Biochemist: The target is the N(2)-fixation sustaining protein CowN from Azorhizobium caulinodans: MRASPTPWLSRAEPYCQRESPMNLLTTTPAGDRYVTFNGIDFEGNMARVLAHLRRYIDDPRTGNAFWDRFKARLAAAESGGNAFQDKLLLLHSHVYYMGDLFEDQEDEAALADLRKLEEECF

The starting antibody Fv, with heavy (HC) and light (LC) chains each numbered sequentially, is: VH: QVQLVESGGGVVQPGRSLRLSCAASGFTFSKNKMHWVRQAPGKGLEWVAVIWGSGSLKYSVDSVKGRFTISRDNSKNTLFLQMNSLRAEDTAVYYCAKGSSGGENPNAIDVWGQGTTVTVSS VL: QSVLTQPPSVSAAPGQKVTISCSGSSSSLGFSSFSWYQQLPGTAPKLLIYDDGSRPSGIPDRFSGSKSGTSTTLGITGLQTGDEADYYCGTFDFILKAIVFGGGTKLTVL

A model of the two together, with the target as the first chain:
């Protein structure tokens, strides 16, 4: 029996699944902002890191097939019914690779925002 | 040429602490991920921890979380492993190791030191 | 139990070819690039193969590596007695947030 759609959902995301399920999605009274958990701005942390990442992976000179697959999955997550959860899990599986990309580009601000995302949301 | 020299190993009782150091030379230390990998007597390799070049991002194996802390001092080209609450199963040779630079090979560990021995016994 | 599974030993005569298998999972070798390490008796490990089968400077082309699905294979041709060593596969597992190694394979050259 496959209890989850992917191995990383069944095991690697206990912190996010434990803290993010139903409670995060049910408390947004006024539009596009997700409710923070324990004072953590999940949406803001994700948005800042994605903005940094987009600068590199949308540039044909620094993009590649690996990041093209990421972008396709990001688009699917954003159009789906569980966009927040799917985007969070997508970013979580790529932290190691984003760390290398941002360090290779010597982008200190991107690395700082990535660390904050890792420490607070993963 | 790249050189990594570990120090700080020794024999200690369970529950005590040790701090390992690794003196690095022959490469731009601040631009490279650094690792600790250990090998218990007669056993295989076990990865312990990684720290990115700026120190902004870190991972460690679950068995040492909360007990071991990887850190670096880029002004002294030195990598550290603070080991607290030591247990018998932490007995091993501890290798300092350099990750590759550049974004295409995020998990390769390309240069290894000679190792320093930690023995935890009563 | 190692996260990556390798046979505990292999053997072959000088001049022959040997392969060493390494099996992982979708979150490890199914996602991340592989590496292979050689550990000669009494020495530290050395990087042998990485990425898509690339070799560091100084590693002869009789060492090769490939990946298929969630598995990687190290190939060694023209075996020499100096190849007698332990060999480890390695990768990053994004579920564990860790570099993971196989249990190691002892190569004996008879």

Structural biologist: All the structures and binding outcomes here are computed predictions, not measurements.

Biochemist: What does LC F31L do?

Structural biologist: LC F31 rests against target H94 and Y97. The candidate scores level with the starting design, which remains the parent sequence. Leucine only grazes target S93 and Y97, so the ring seems dispensable here.

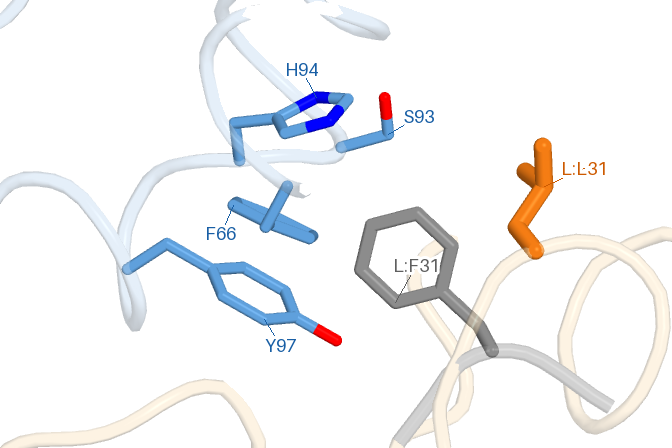
LC F31L near target F66, S93, H94 and Y97, with the old side chain gray, the new one orange and target residues blue. Dashes in these pictures mark polar contacts in a single prediction; only those that persist from model to model count as bonds in the text.

Biochemist: And HC L57R + HC E104P?

Structural biologist: HC L57 touches target V95 and E118, while HC E104 has no stable contact. Predicted binding is far stronger, making this the parent sequence. Arginine lies along target G99, E103 and L114 and forms a salt bridge with E118; proline brushes N64 and F66. Adding positive charge and removing negative charge plausibly suits this acidic surface, though neither substitution is isolated.

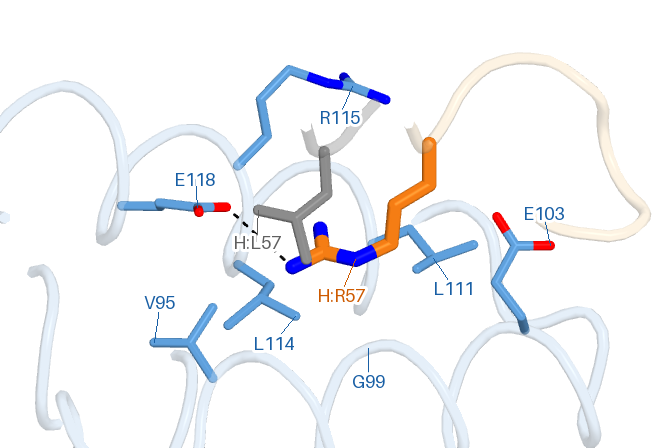
HC L57R among target G99, E103, L114 and E118.

Biochemist: What about LC F94R?

Structural biologist: LC F94 contacts target W8, L89, H92 and S93. Predicted binding is about the same, so phenylalanine stays. Arginine keeps target W8 and pairs with E13, perhaps offsetting the lost packing.

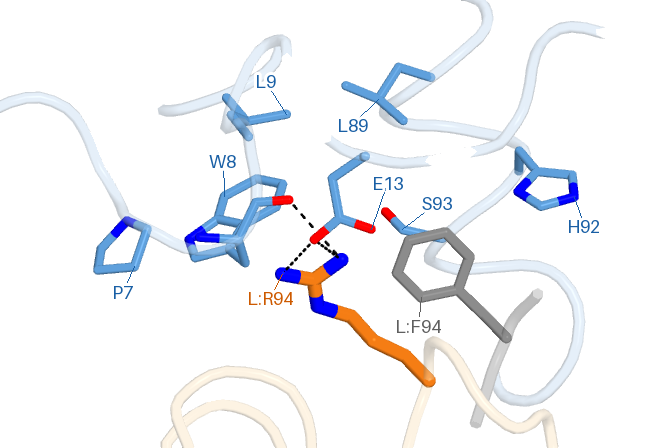
LC F94R with target W8, E13, L89, H92 and S93.

Biochemist: How does HC N107P fare?

Structural biologist: The asparagine touches target Y96 and hydrogen-bonds to Y97. The candidate roughly ties with the parent sequence and is set aside. Proline leans on both tyrosines, apparently an even trade for the hydrogen bond.

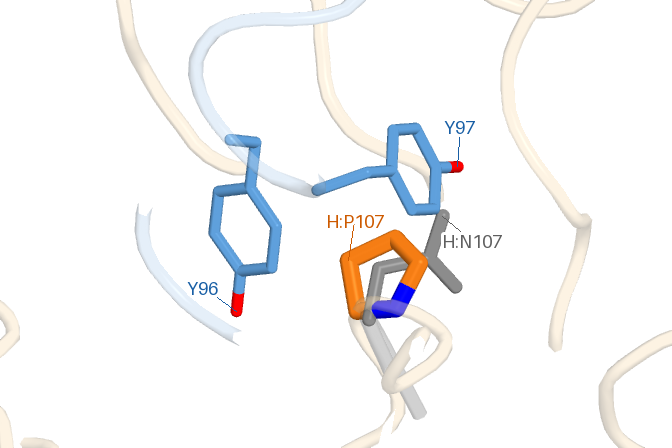
HC N107P beside target Y96 and Y97.

Biochemist: What happens with LC F31I + LC S32F?

Structural biologist: LC F31 now touches target W8, S93, H94 and Y97, and LC S32 hydrogen-bonds to Y97. The pair scores below the parent sequence. Isoleucine retains only target W8, while the new phenylalanine meets Y97. HC R57 and HC Y59 also lose target E118, which may contribute.

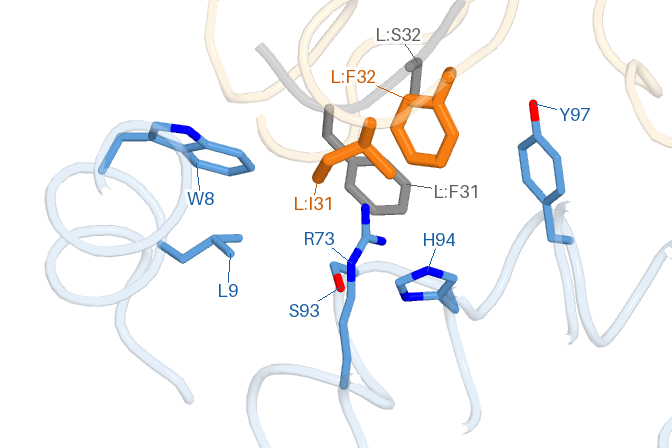
LC F31I + LC S32F near target W8, S93, H94 and Y97.

Biochemist: And LC F31H + LC S32L?

Structural biologist: Starting from those same contacts, predicted binding is essentially unchanged, and the parent sequence stands. Histidine hydrogen-bonds to target R73 and touches S93, while leucine meets Y97. The serine's hydrogen bond therefore looks replaceable.

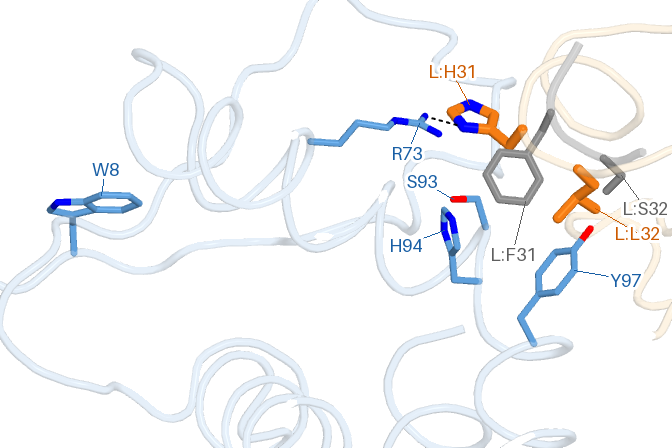
LC F31H + LC S32L near target R73, S93 and Y97.

Biochemist: What of HC R57F + LC F92V + LC F94L?

Structural biologist: HC R57 bridges to target E118, LC F92 touches Y96, and LC F94 covers W8, L89, H92 and S93. This scores far below the parent sequence. HC F57 meets target L114 and R115 without a salt bridge, valine still reaches Y96, and leucine keeps only W8 and S93. Lost charge and smaller LC side chains could both matter.

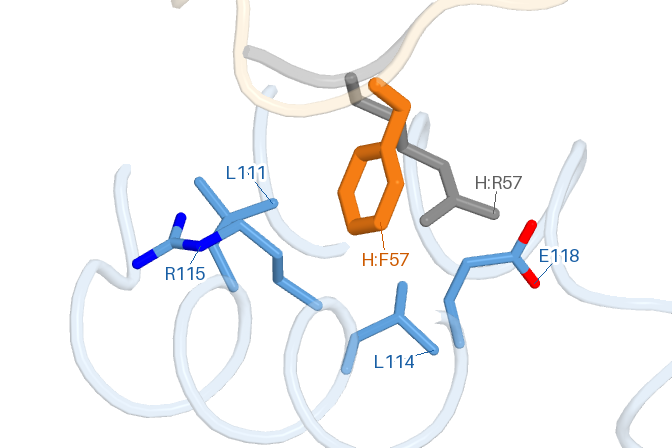
HC R57F near target L114, R115 and E118, with the old binder laid onto the new pose.

Biochemist: How about HC S56R + HC N107P + LC F92W?

Structural biologist: HC S56 skims target E103 and R115; the other two touch Y96, with HC N107 also bonding to Y97. The candidate scores above the parent sequence and replaces it. Arginine forms a salt bridge with target E108, while proline and tryptophan sit against Y96. Proline alone makes little difference, so the added charge, the larger ring or the combination may be responsible.

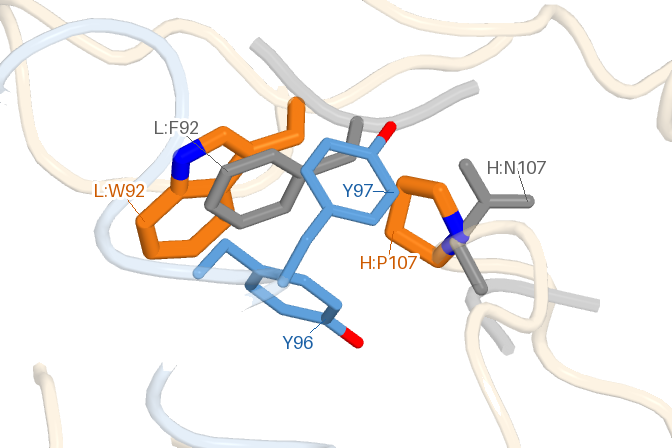
HC N107P + LC F92W beside target Y96 and Y97.

Biochemist: What does HC N105Y change?

Structural biologist: The asparagine lightly contacts target Y96, Y97 and D100. Predicted binding holds steady, so the substitution is not kept. Tyrosine reaches target W67, D100 and L101, but the binder shifts, so the extra contact may reflect a different fit of similar quality.

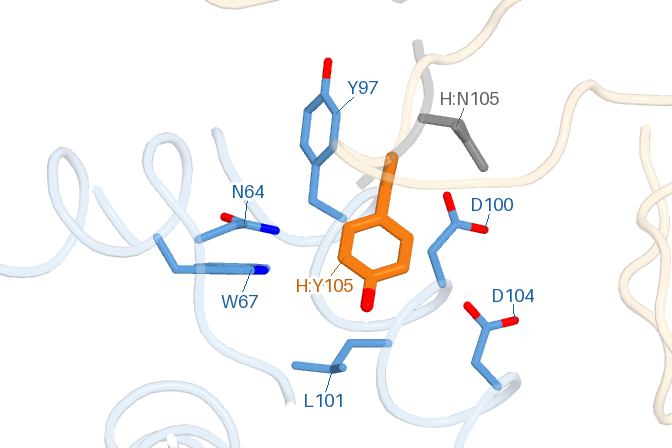
HC N105Y among target W67, Y97, D100 and L101.

Biochemist: And HC R57M + LC F94E + LC K97L?

Structural biologist: HC R57 and LC K97 both form salt bridges with target E118, and LC F94 lies over L89, H92 and S93. Predicted binding is far weaker. The binder repositions, with methionine against target G99, L111 and L114, glutamate bonding to S93, and leucine at H92. Removing two positive charges and adding a negative one probably suits this acidic site poorly, and a ring is lost too.

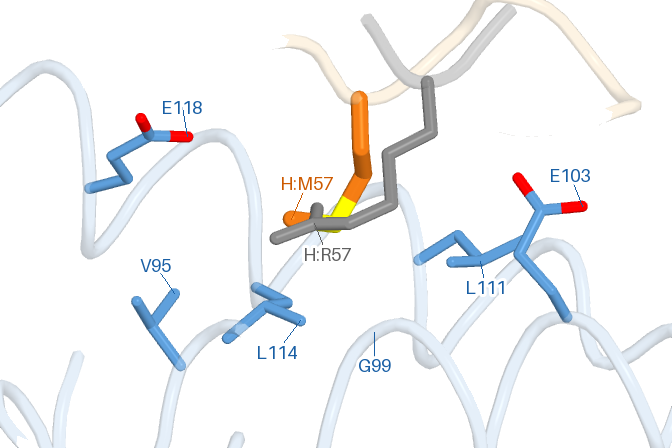
HC R57M among target G99, L111, L114 and E118.

Biochemist: What comes of HC P104E + LC W92F?

Structural biologist: The proline touches target F66 and the tryptophan Y96. Restoring both starting residues scores below the parent sequence. Glutamate hydrogen-bonds to the target backbone at A65 and F66, and phenylalanine touches V95 and Y96. These contacts don't explain the drop; a looser loop, added negative charge or a smaller ring might.

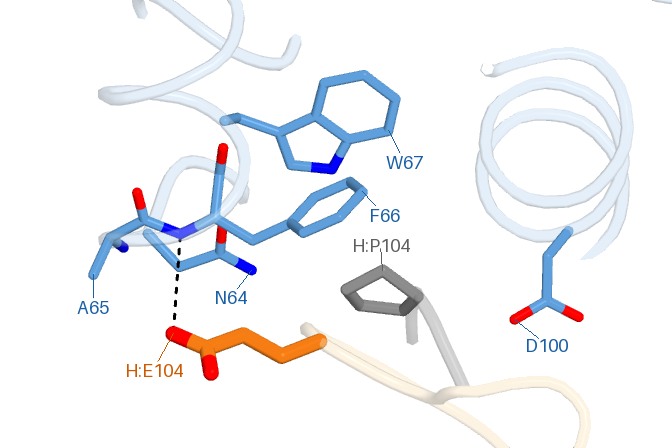
HC P104E near target N64, A65 and F66.

Biochemist: And LC W92Y alone?

Structural biologist: The tryptophan's partner is target Y96. Predicted binding is weaker with tyrosine, although it touches the same residue. This isolates the position and suggests that tryptophan's broader ring fits better.

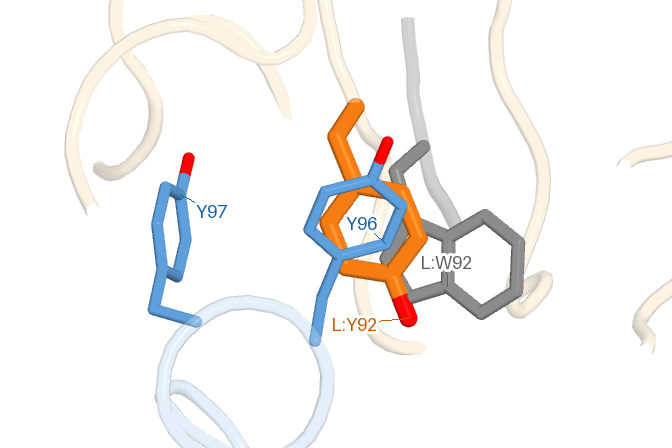
LC W92Y beside target Y96 and Y97.

Biochemist: What about HC W52F?

Structural biologist: HC W52 contacts target Y96 and E103 and hydrogen-bonds to D100. Predicted binding is stronger, and this becomes the parent sequence. Phenylalanine gives up that bond but lies against target Y96, G99, D100 and E103. The smaller ring may settle closer to the helix, where glycine leaves room.

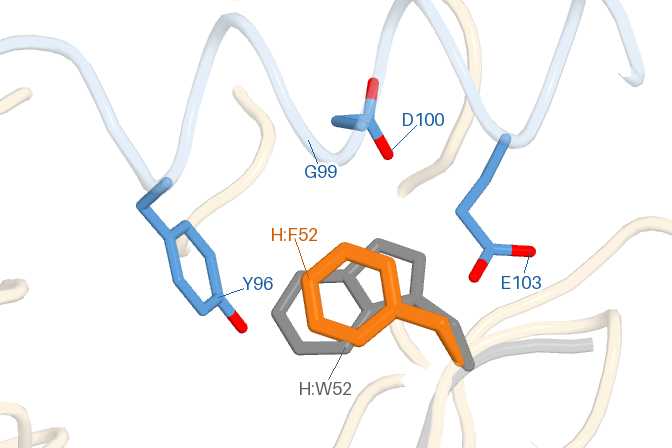
HC W52F with target Y96, G99, D100 and E103.

Biochemist: How does HC P107A + LC F94M do?

Structural biologist: The proline contacts target Y96 and Y97, and the phenylalanine L89, H92 and S93. The candidate scores far below the parent sequence. Alanine makes no lasting contact, and methionine touches target Y15 and H92. Thinning both patches is the likely cost, though their shares are unknown.

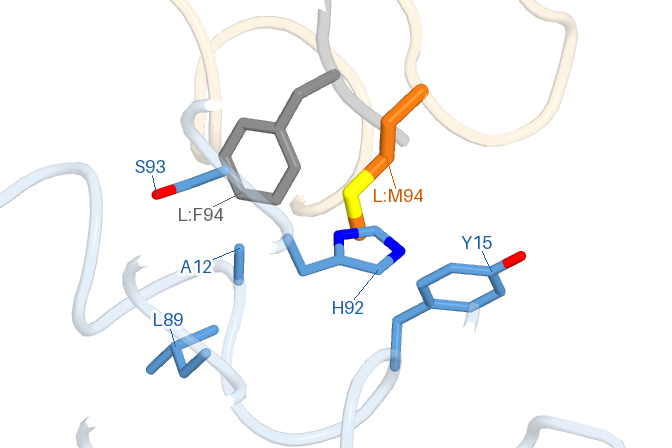
LC F94M near target Y15, L89, H92 and S93.

Biochemist: And HC G102N + HC G103H?

Structural biologist: The HC G102 backbone hydrogen-bonds to target D100, which HC G103 just brushes. Predicted binding is weaker. Asparagine loses the bond, histidine meets target D104, and HC P106 leaves Y96 and Y97. The glycines may permit a loop shape that larger residues disturb.

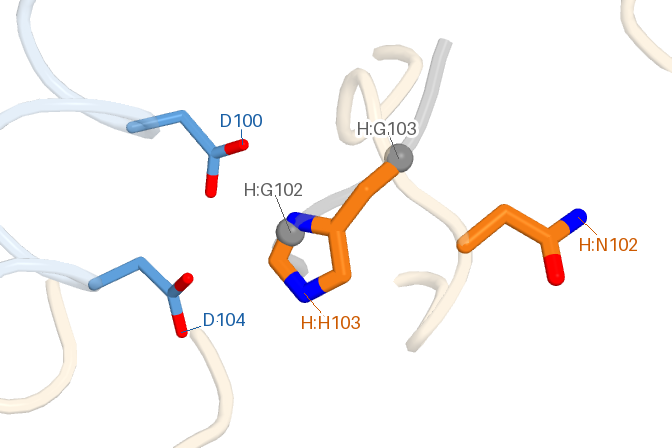
HC G102N + HC G103H near target D100 and D104.

Biochemist: What happens with HC R56N?

Structural biologist: The arginine pairs with target E108. The candidate scores about even with the parent sequence, which stays. Asparagine has no persistent partner, suggesting that this salt bridge contributes little.

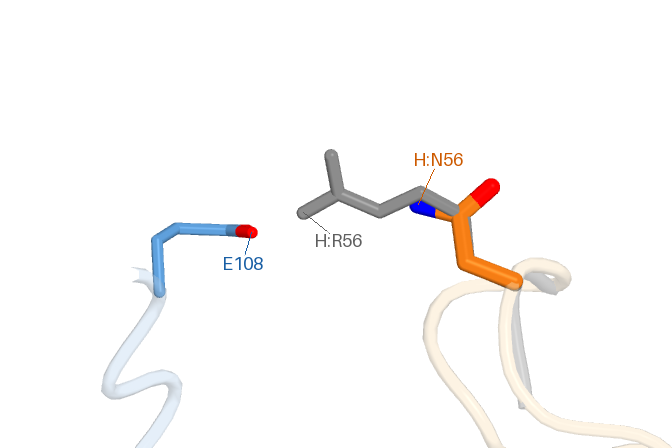
HC R56N beside target E108.

Biochemist: What of HC G102K + LC F31Y?

Structural biologist: The glycine bonds to target D100, and the phenylalanine touches L89 and S93. This scores below the parent sequence. Tyrosine adds hydrogen bonds to target W8 and R73, but lysine scarcely reaches D100, and HC P106 loses Y96, Y97 and D100. Again, replacing glycine may distort the loop, even with a complementary charge.

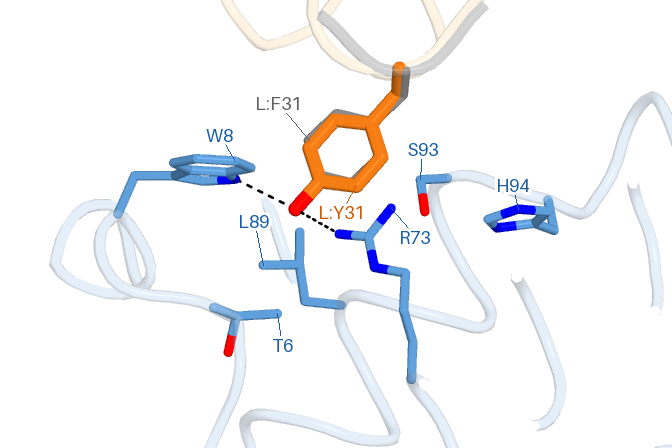
LC F31Y among target W8, R73, L89 and S93.

Biochemist: And HC K33S + HC F52L?

Structural biologist: The lysine touches target Y96 and forms a salt bridge with D100; the phenylalanine spans Y96, G99, D100 and E103. Predicted binding is weaker. Serine only grazes target D100, and leucine keeps just G99 and E103. Reduced contact with target Y96 and D100 probably explains it.

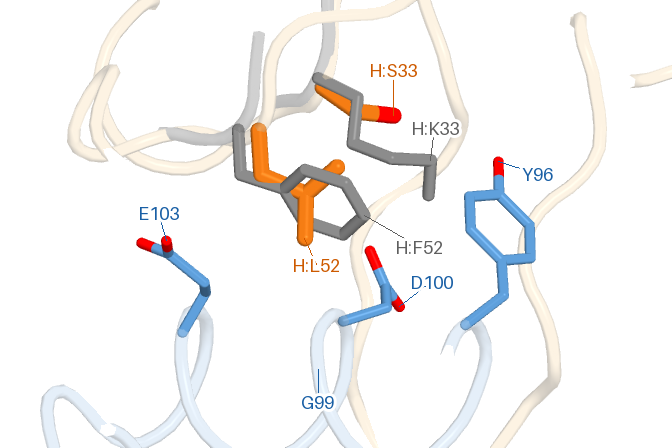
HC K33S + HC F52L with target Y96, G99, D100 and E103.

Biochemist: Which design comes out best?

Structural biologist: The one carrying HC W52F + HC S56R + HC L57R + HC E104P + HC N107P + LC F92W. Its predicted binding is far stronger than the starting design's, and its interface is modelled with confidence: VH: QVQLVESGGGVVQPGRSLRLSCAASGFTFSKNKMHWVRQAPGKGLEWVAVIFGSGRRKYSVDSVKGRFTISRDNSKNTLFLQMNSLRAEDTAVYYCAKGSSGGPNPPAIDVWGQGTTVTVSS VL: QSVLTQPPSVSAAPGQKVTISCSGSSSSLGFSSFSWYQQLPGTAPKLLIYDDGSRPSGIPDRFSGSKSGTSTTLGITGLQTGDEADYYCGTWDFILKAIVFGGGTKLTVL

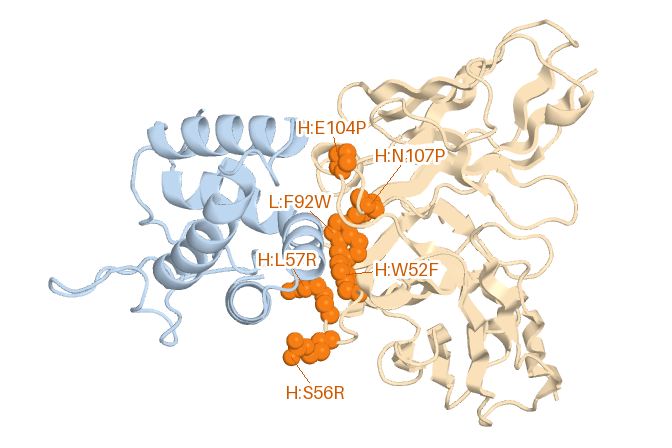
The final complex, with the target pale blue, the binder pale orange and side chains that differ from the start as orange spheres.

Biochemist: So what does this target want from a binder?

Structural biologist: The predictions favor rings around target Y96 and Y97, supplied by HC F52, HC P106, HC P107 and LC W92. The best ring depends on position: single substitutions favor phenylalanine over tryptophan at HC 52, but tryptophan over tyrosine at LC 92.

Around that core, they favor positive side chains, with HC K33 facing target D100 and HC R57 facing target E118. They also favor aromatic LC F94 over target L89, H92 and S93, glycine at HC 102 and proline at HC 104, though these preferences rest on combined substitutions. LC 31, HC 56 and HC 105 tolerate some change, and LC 94 accepts arginine.

They disfavor combinations that strip those positive charges, shrink the side chains covering target H92 to Y97, or add bulk at the HC loop's glycines, even when new contacts appear elsewhere.